# Designing a minibinder against an antitoxin Xre/MbcA/ParS-like toxin-binding domain-containing protein

The target is an antitoxin Xre/MbcA/ParS-like toxin-binding domain-containing protein from unclassified Gammaproteobacteria.

Target sequence: MPTFNPEMVRPKSLRGDSPLLNSSSVKFDPRLAGRAMVEGLEYLKHRLNWSGTKIASTLHLPPNTVNTWLKNGVVPISSPMLQPNIQAIIHLLAIHRSLEAMFNDPTHQQRWLSTLHPELNTIPGKLMGESVDGLIFIRQYLDYVKYYHAVSFKNTY

Starting binder: SERLSRDDEPVLFDIAFDLLRGYRDDDPEAKRLFAEFMEAYASNDAERIYRTLERIFAYLRDN

This is the structural model for those sequences.
């Protein structure tokens, strides 16, 4: 597998076989999207077995922010000051999707996040927690791994 | 550009769809949710689409 370079990644380009990508576009509604994102956060909390505080730190938010959103039933998706952190919810969901595709149980997913990866010279869970750019980097890396394996499978099979 | 608000919404739907489809193919409830989401999406009924998305994440959390 070639050395990873973030410029190699094209997010959202590998879903050509999804029926949703081939359908009519959905009208965006920030209030409905904010409610759906709460359910996405509840899903992450359960599947990663993380506290709301751990999710908040990974999204680079104040410690109680995620728990407040969960209690209120809505993410304030239209907030201009929070856009990078709200976008990070999508990045974390995409990271989890990649881990679900790689490992069939949560223990292996957590080990991947907590183990030093020589090819990245980092522990992914630590890098994700250091900055939004670190979170984006891990999202891009996992998208690259998925893309590279898809291309290699076509060439092999 | 409003990358989070417009460009990230299809990614959110695709993530939920991939998770539901890839790991729940043999469960009748997952099949019903797939069908409901596809119908809502084809109708372009935003409220129904987002409500079904909420139900998909809730199902995935509990199963």
């Amino acid at each position: 597998m070639p050395t990873f370079n973030p410029e190699m990644v094209r997010p959202k380009s590998l879903r050509g076989d999804s029926p949703l990508l081939n359908s009519s576009s959905v009208k965006f509604d920030p209030r409905l999207a904010g409610r759906a994102m709460v359910e996405g956060l509840e899903y992450l909390k359960h599947r990663l077995n993380w506290s709301g505080t751990k999710i908040a730190s990974t999204l680079h938010l104040p410690p109680n922010t995620v728990n407040t959103w969960l209690k209120n039933g809505v993410v304030p998706i239209s907030s201009p000051m929070l856009q990078p952190n709200i976008q990070a919810i999508i990045h974390l969901l995409a990271i989890h999707r990649s881990l679900e595709a790689m490992f069939n149980d949560p223990t292996h997913q957590q080990r991947w996040l907590s183990t030093l990866h020589p090819e990245l010279n980092t522990i992914p869970g630590k890098l994700m927690g250091e900055s939004v750019d670190g979170l984006i980097f891990i999202r891009q890396y996992l998208d690259y791994v998925k893309y590279y394996h898809a291309v290699s499978f076509k060439n092999t099979y | 550009s409003e990358r989070l608000s417009r460009d990230d919404e299809p990614v959110l739907f695709d993530i939920a769809f991939d998770l539901l489809r890839g790991y729940r193919d043999d469960d009748p409830e997952a099949k019903r949710l797939f069908a409901e989401f596809m119908e809502a999406y084809a109708s372009n009924d935003a409220e129904r689409i987002y409500r079904t998305l909420e139900r998909i994440f809730a199902y995935l959390r509990d199963n």

All structures here are computer models, and every effect on binding is predicted from them, not measured.

## Trial 1

Problem: What happens when the starting binder's third helix receives A to F at position 46?

Solution: Predicted affinity falls sharply, so the starting design remains the running best. The binder's A46 only grazes target residues V26, K27 and L32, and with phenylalanine the model finds no reliable way to dock the binder. Light contact need not mean spare room, and the ring may crowd this edge of the target.

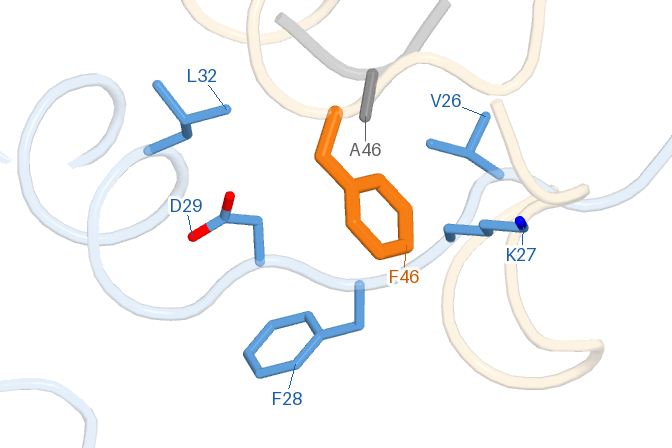
A to F at position 46 near target V26, K27 and L32, with the old side chain gray, the new one orange and target residues blue. These views use one predicted model apiece and draw its polar contacts as dashes; the description keeps to bonds found in a majority of the models.

## Trial 2

Problem: How does the binder respond to L to V at position 19, in its first helix?

Solution: The mutation is predicted to diminish binding greatly and is dropped. Leucine rests against the target's Y43, R97 and E100, whereas the valine variant has no convincing bound arrangement. Both side chains are nonpolar, but the shorter valine probably cannot fill the same space.

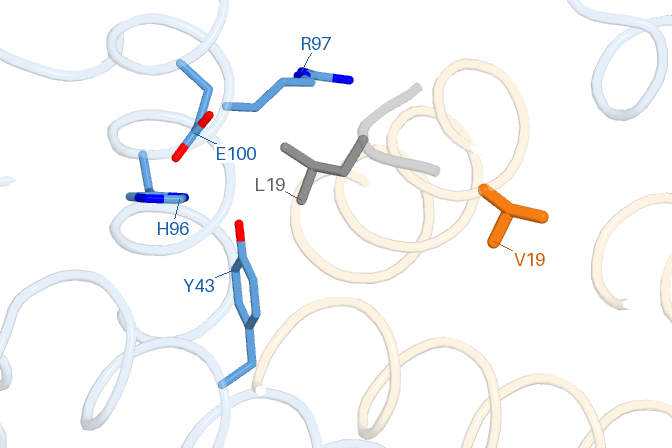
L to V at position 19, with target Y43, H96, R97 and E100.

## Trial 3

Problem: What does A to V at position 46 do in the third helix?

Solution: There is a large fall in predicted affinity, and alanine stays. Its faint contacts with target V26, K27 and L32 give way to an uncertain placement of the whole binder. Valine branches close to the backbone and suits helices less well than alanine. Together with the phenylalanine result, this suggests a position that favors a small residue.

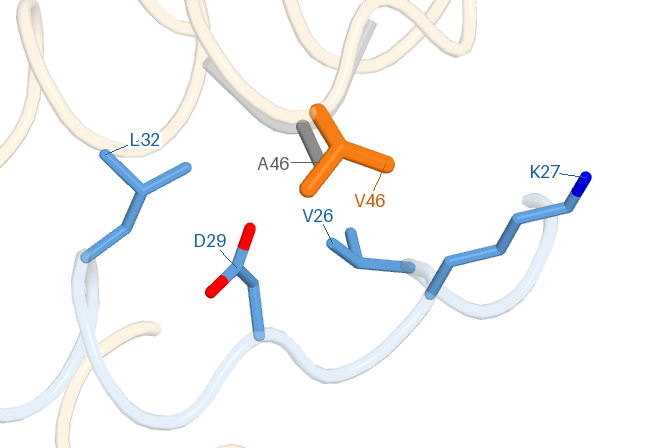
A to V at position 46, beside target V26, K27, D29 and L32.

## Trial 4

Problem: How does I to Q at position 15, in the first helix, affect the design?

Solution: Predicted affinity falls steeply, leaving the running best unchanged. Isoleucine lies against L93, A94 and R97 on a target helix, and no dependable complex emerges with glutamine. A polar amide is probably a poor match for this largely nonpolar patch, where it would give up water with few hydrogen-bond partners in return.

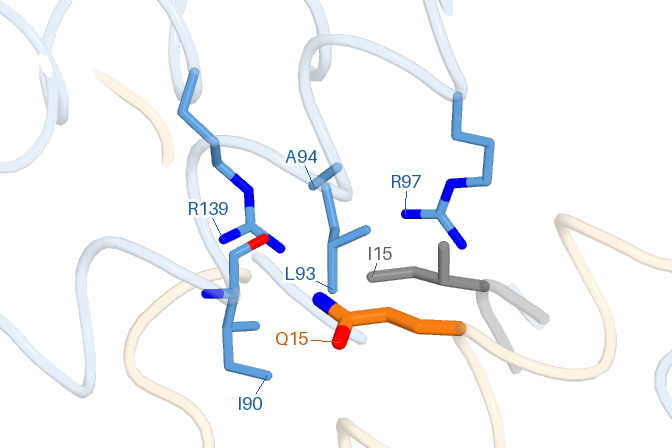
I to Q at position 15, with target I90, L93, A94 and R97.

## Trial 5

Problem: What follows from F to Y at position 57, in the third helix?

Solution: This mutation is predicted to diminish binding severely and is not kept. The phenylalanine ring sits among target E39, G40, Y43 and L93, but the tyrosine variant cannot be placed with confidence. Glycine's lack of a side chain lets a ring approach closely, and the added hydroxyl may be too bulky or too polar for that fit.

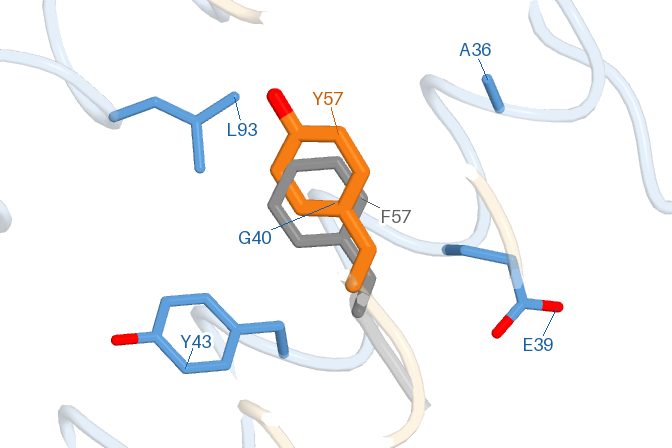
F to Y at position 57, among target E39, G40, Y43 and L93.

## Trial 6

Problem: What is the effect of R to G at position 3, in the binder's opening loop?

Solution: Predicted affinity rises greatly, and this variant becomes the running best. Arginine only brushes the target's Q87, and glycine makes similarly faint contact with P30, I77 and S78. Next door, the binder's L4 gains packing against target I77. A flexible glycine may let the loop settle more comfortably, although that is an inference.

The gain comes despite apparent costs. Binder D14 loses its hydrogen bond to target S18, binder F17 and F37 leave target P19 and L20 respectively, and binder E54 comes near the similarly charged target E39. The trials that follow build on G3.

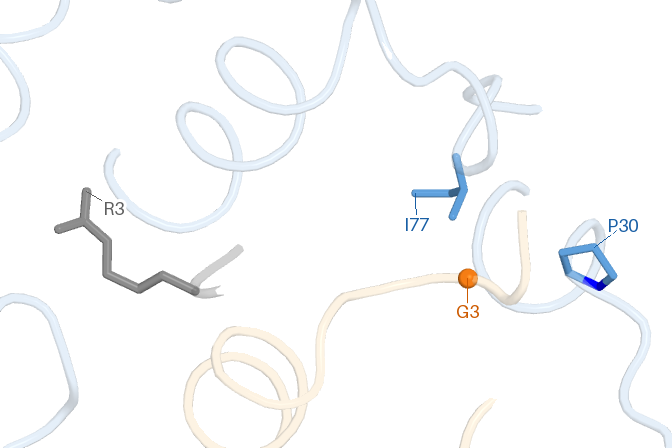
R to G at position 3, near target P30 and I77.

## Trial 7

Problem: How does the design fare with E to N at position 54, in the third helix?

Solution: Predicted affinity falls far below that of the running best, so glutamate is retained. It packs along target R35, A36 and E39 and forms a salt bridge with R35. Asparagine keeps only the E39 contact, the binder shifts, and its L12 loses touch with target M37. The salt bridge and packing appear to outweigh any repulsion from E39.

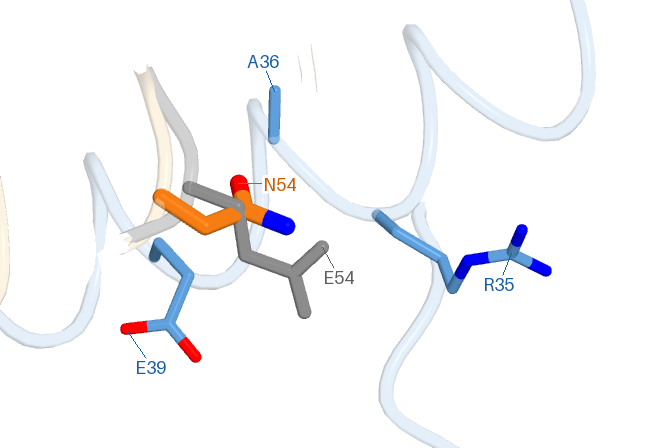
E to N at position 54, facing target R35, A36 and E39.

## Trial 8

Problem: What does the third helix make of Y to L at position 50?

Solution: The change is predicted to diminish binding substantially and is set aside. Tyrosine spreads across the target's F28, L32 and A33, while leucine yields no trustworthy docking. Being nonpolar is apparently not enough here, and the patch may need the breadth of an aromatic ring.

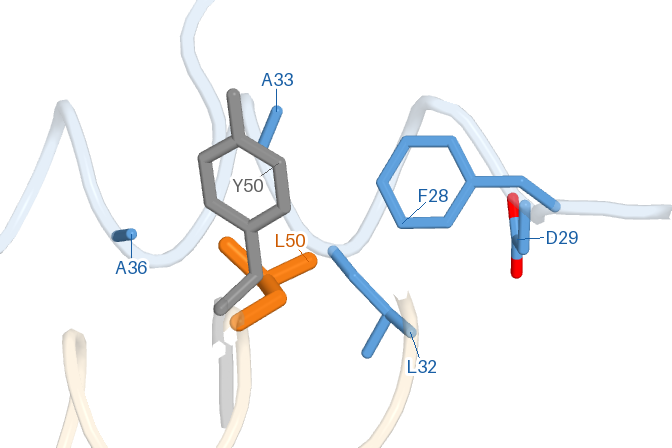
Y to L at position 50, with target F28, L32 and A33.

## Trial 9

Problem: What comes of E to I at position 9, in the first helix?

Solution: Predicted affinity holds about steady, and the mutation is not carried forward. Glutamate has no consistent partner, whereas isoleucine packs against target F28. Binder D14 regains its hydrogen bond to target S18, and binder M38 and Y50 pick up target P19 and V26 respectively. Binder E54 also moves away from the charge of target E39, but binder L12 loses target M37. These changes may offset one another, a reminder that new contacts need not improve a design.

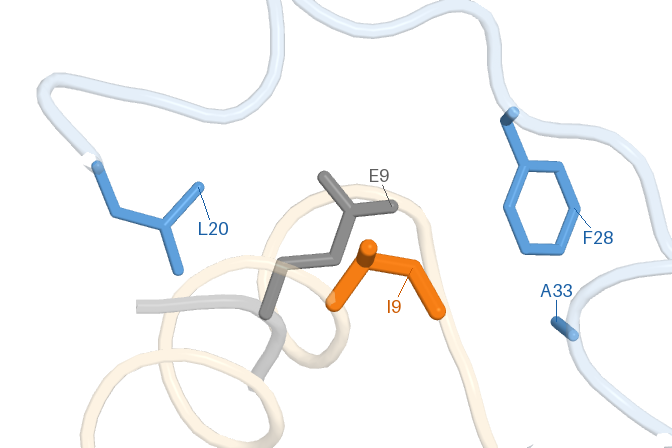
E to I at position 9, near target L20, F28 and A33.

## Trial 10

Problem: How does D to Y at position 14, in the first helix, change the prediction?

Solution: Predicted affinity falls heavily, and aspartate stays. In the running best it makes only glancing contact with target S13 and R97, yet tyrosine leaves the binding arrangement unresolved. Such light contacts do not explain the loss, though the ring's bulk or the removal of negative charge near R97 could contribute.

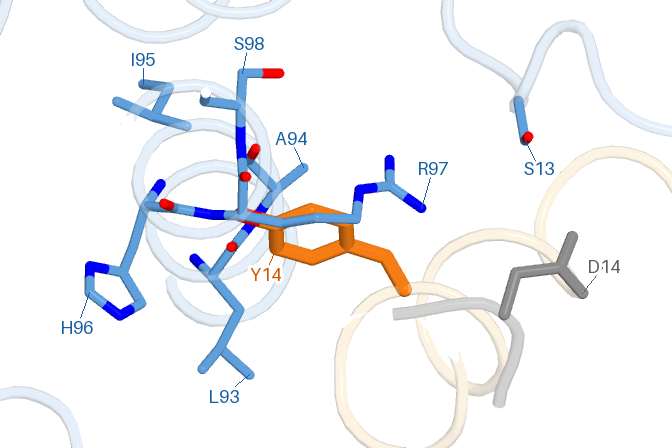
D to Y at position 14, with target S13, A94 and R97.

## Trial 11

Problem: What happens with L to V at position 60, near the end of the third helix?

Solution: A large fall in predicted affinity rules this mutation out. Leucine leans on the target's Y43, and the valine variant finds no clear binding position. The shorter side chain may fail to reach the ring, and its branching may also unsettle the end of the helix.

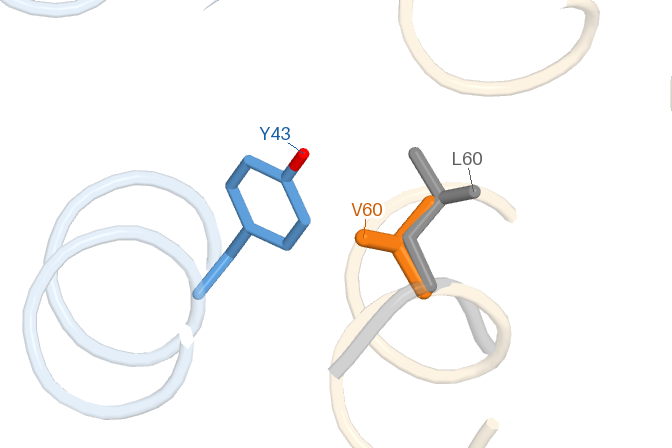
L to V at position 60, beside target Y43.

## Trial 12

Problem: What does L to Y at position 19 bring to the first helix?

Solution: It is predicted to diminish binding greatly, so leucine remains. In the running best, leucine packs against target Y43, H96, R97 and E100. Tyrosine retains the packing on Y43 and R97 and makes hydrogen bonds to H96 and to the backbone of L93 and R97. Binder Y41 also gains target S23 and V26.

However, the packing on target H96 and E100 disappears, as does that of binder I15 on target R97. With both smaller valine and larger tyrosine faring poorly, leucine's shape seems to matter more than extra hydrogen bonds.

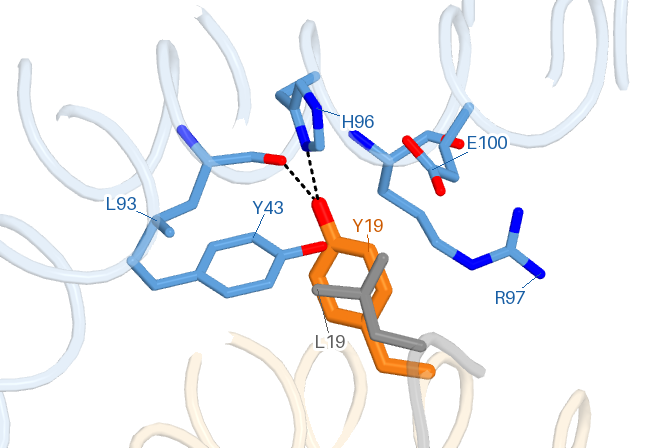
L to Y at position 19, among target Y43, L93, H96, R97 and E100.

## Trial 13

Problem: How does the binder respond to R to E at position 61, in its third helix?

Solution: Predicted affinity falls sharply, and the running best stands. Arginine forms a salt bridge with target E39 and lies along E42, Y43 and H46, with a backbone hydrogen bond to H46 as well. The glutamate variant gives no credible complex. Reversing the charge beside two acidic target residues probably turns attraction into repulsion.

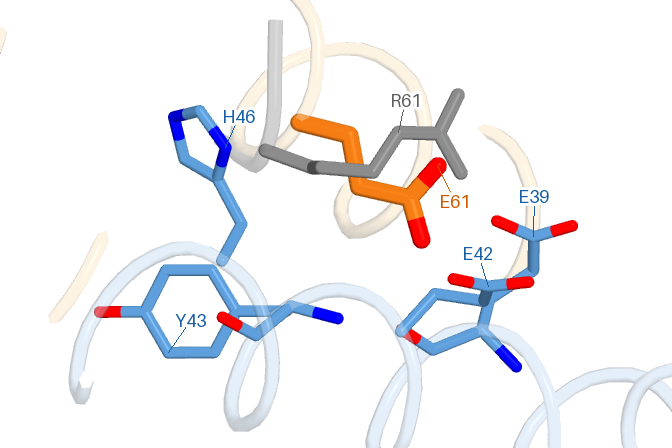
R to E at position 61, with target E39, E42, Y43 and H46.

## Trial 14

Problem: What is the result of D to Q at position 18, in the first helix?

Solution: The mutation is predicted to diminish binding by a wide margin and is discarded. Aspartate touches the target's R97 and forms a salt bridge with it, while the glutamine variant cannot be docked reliably. A neutral amide can make hydrogen bonds but cannot balance arginine's charge, which is the likely reason.

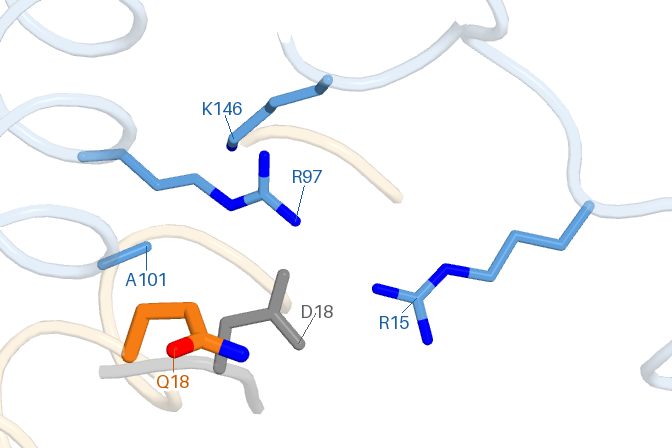
D to Q at position 18, near target R15, R97, A101 and K146.

## Trial 15

Problem: How does the design fare with I to V at position 15, in the first helix?

Solution: Predicted affinity is essentially unchanged, and the running best keeps isoleucine. Valine covers the same target residues, L93, A94 and R97. Elsewhere, binder N44 gains target P19 while binder Y41 loses target L20. Set beside the glutamine result, this suggests that nonpolar character matters more here than one extra carbon.

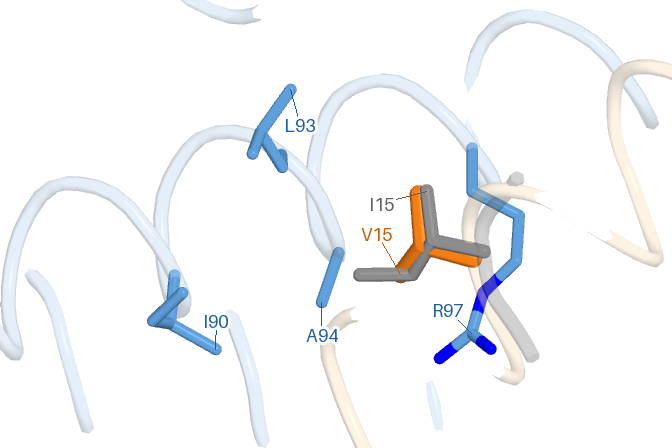
I to V at position 15, with target I90, L93, A94 and R97.

## Trial 16

Problem: What does E to W at position 47 do in the third helix?

Solution: Predicted affinity falls steeply, so tryptophan is not adopted. Glutamate rests on the target's L32, and with tryptophan the model cannot settle on a complex. The large double ring may be too much to accommodate beside the target loop running from K27 to D29.

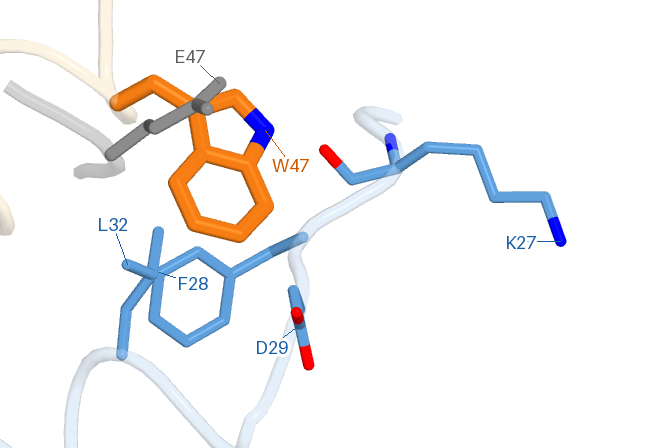
E to W at position 47, beside target K27, F28, D29 and L32.

## Trial 17

Problem: What follows from L to V at position 53, in the third helix?

Solution: This change is predicted to diminish binding markedly, and leucine stays. Leucine packs against target A36, which valine hardly reaches. Binder L4 and L12 also lose target I77 and M37 respectively. Binder D14 gains target L21 and binder E54 escapes the charge of target E39, but these do not compensate. A partner as small as alanine probably needs the binder to supply the reach.

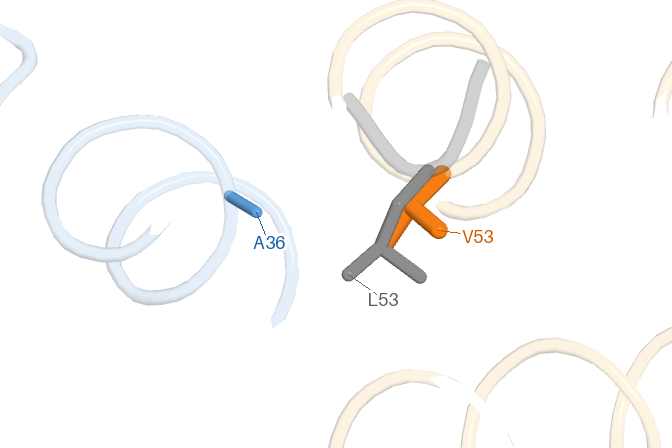
L to V at position 53, opposite target A36.

## Trial 18

Problem: How does E to N at position 47, in the third helix, affect the design?

Solution: The mutation is predicted to boost binding, and it joins G3 in the running best. Glutamate packs only on target L32. Asparagine keeps that contact, adds F28, and forms hydrogen bonds to the target backbone at K27 and D29. The binder shifts, and its Y41 loses target L20. Unlike bulky tryptophan, a compact amide that both donates and accepts hydrogen bonds seems well matched to the loop's exposed backbone.

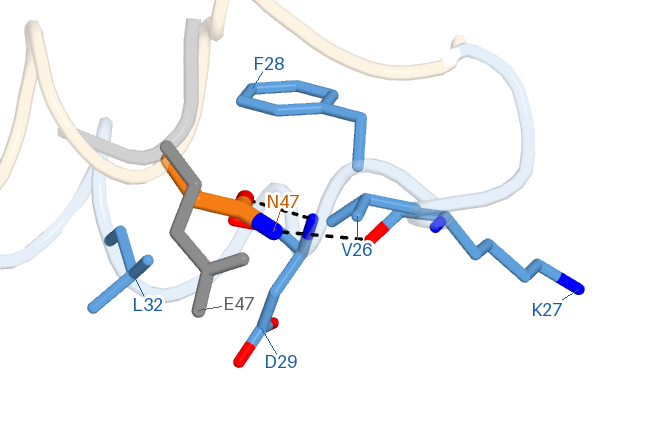
E to N at position 47, with target K27, F28, D29 and L32.

## The resulting design

The best design overall carries R to G at position 3 and E to N at position 47. Its predicted affinity is far above that of the starting binder, and its interface is modelled with confidence.

Final binder: SEGLSRDDEPVLFDIAFDLLRGYRDDDPEAKRLFAEFMEAYASNDANRIYRTLERIFAYLRDN

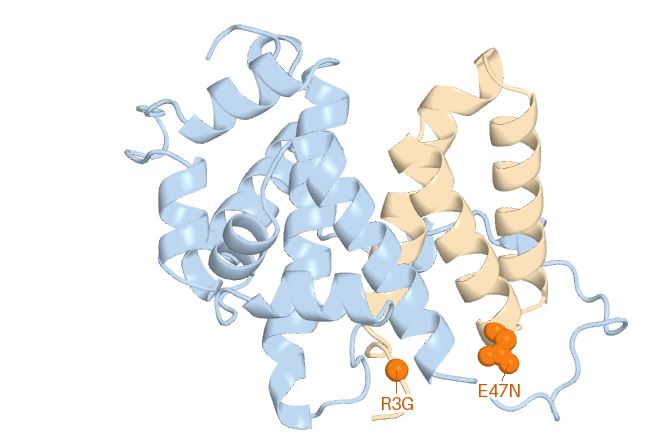
The whole final complex, with the target pale blue, the binder pale orange and the side chains that differ from the start as orange spheres.

## What this target wants from a binder

The predictions favor close nonpolar packing against the target's helices. On the binder's first helix, position 15 suits isoleucine or valine against target L93 and A94, and position 19 prefers leucine beside target Y43 and H96. On the third helix, the favored residues are tyrosine at 50 over target F28, L32 and A33, leucine at 53 against A36, phenylalanine at 57 over G40, and leucine at 60 against Y43.

They also favor complementary charges, pairing binder D18, E54 and R61 with target R97, R35 and E39 respectively. At the edges, they prefer glycine at binder position 3, alanine at 46, and asparagine at 47 to meet the target's loop backbone.

The predictions disfavor bulky rings at binder positions 14, 19, 46 and 47, valine at 19, 46, 53 and 60, and leucine at 50. They likewise argue against glutamine at 15, an added hydroxyl at 57, and mutations that break any of the salt bridges.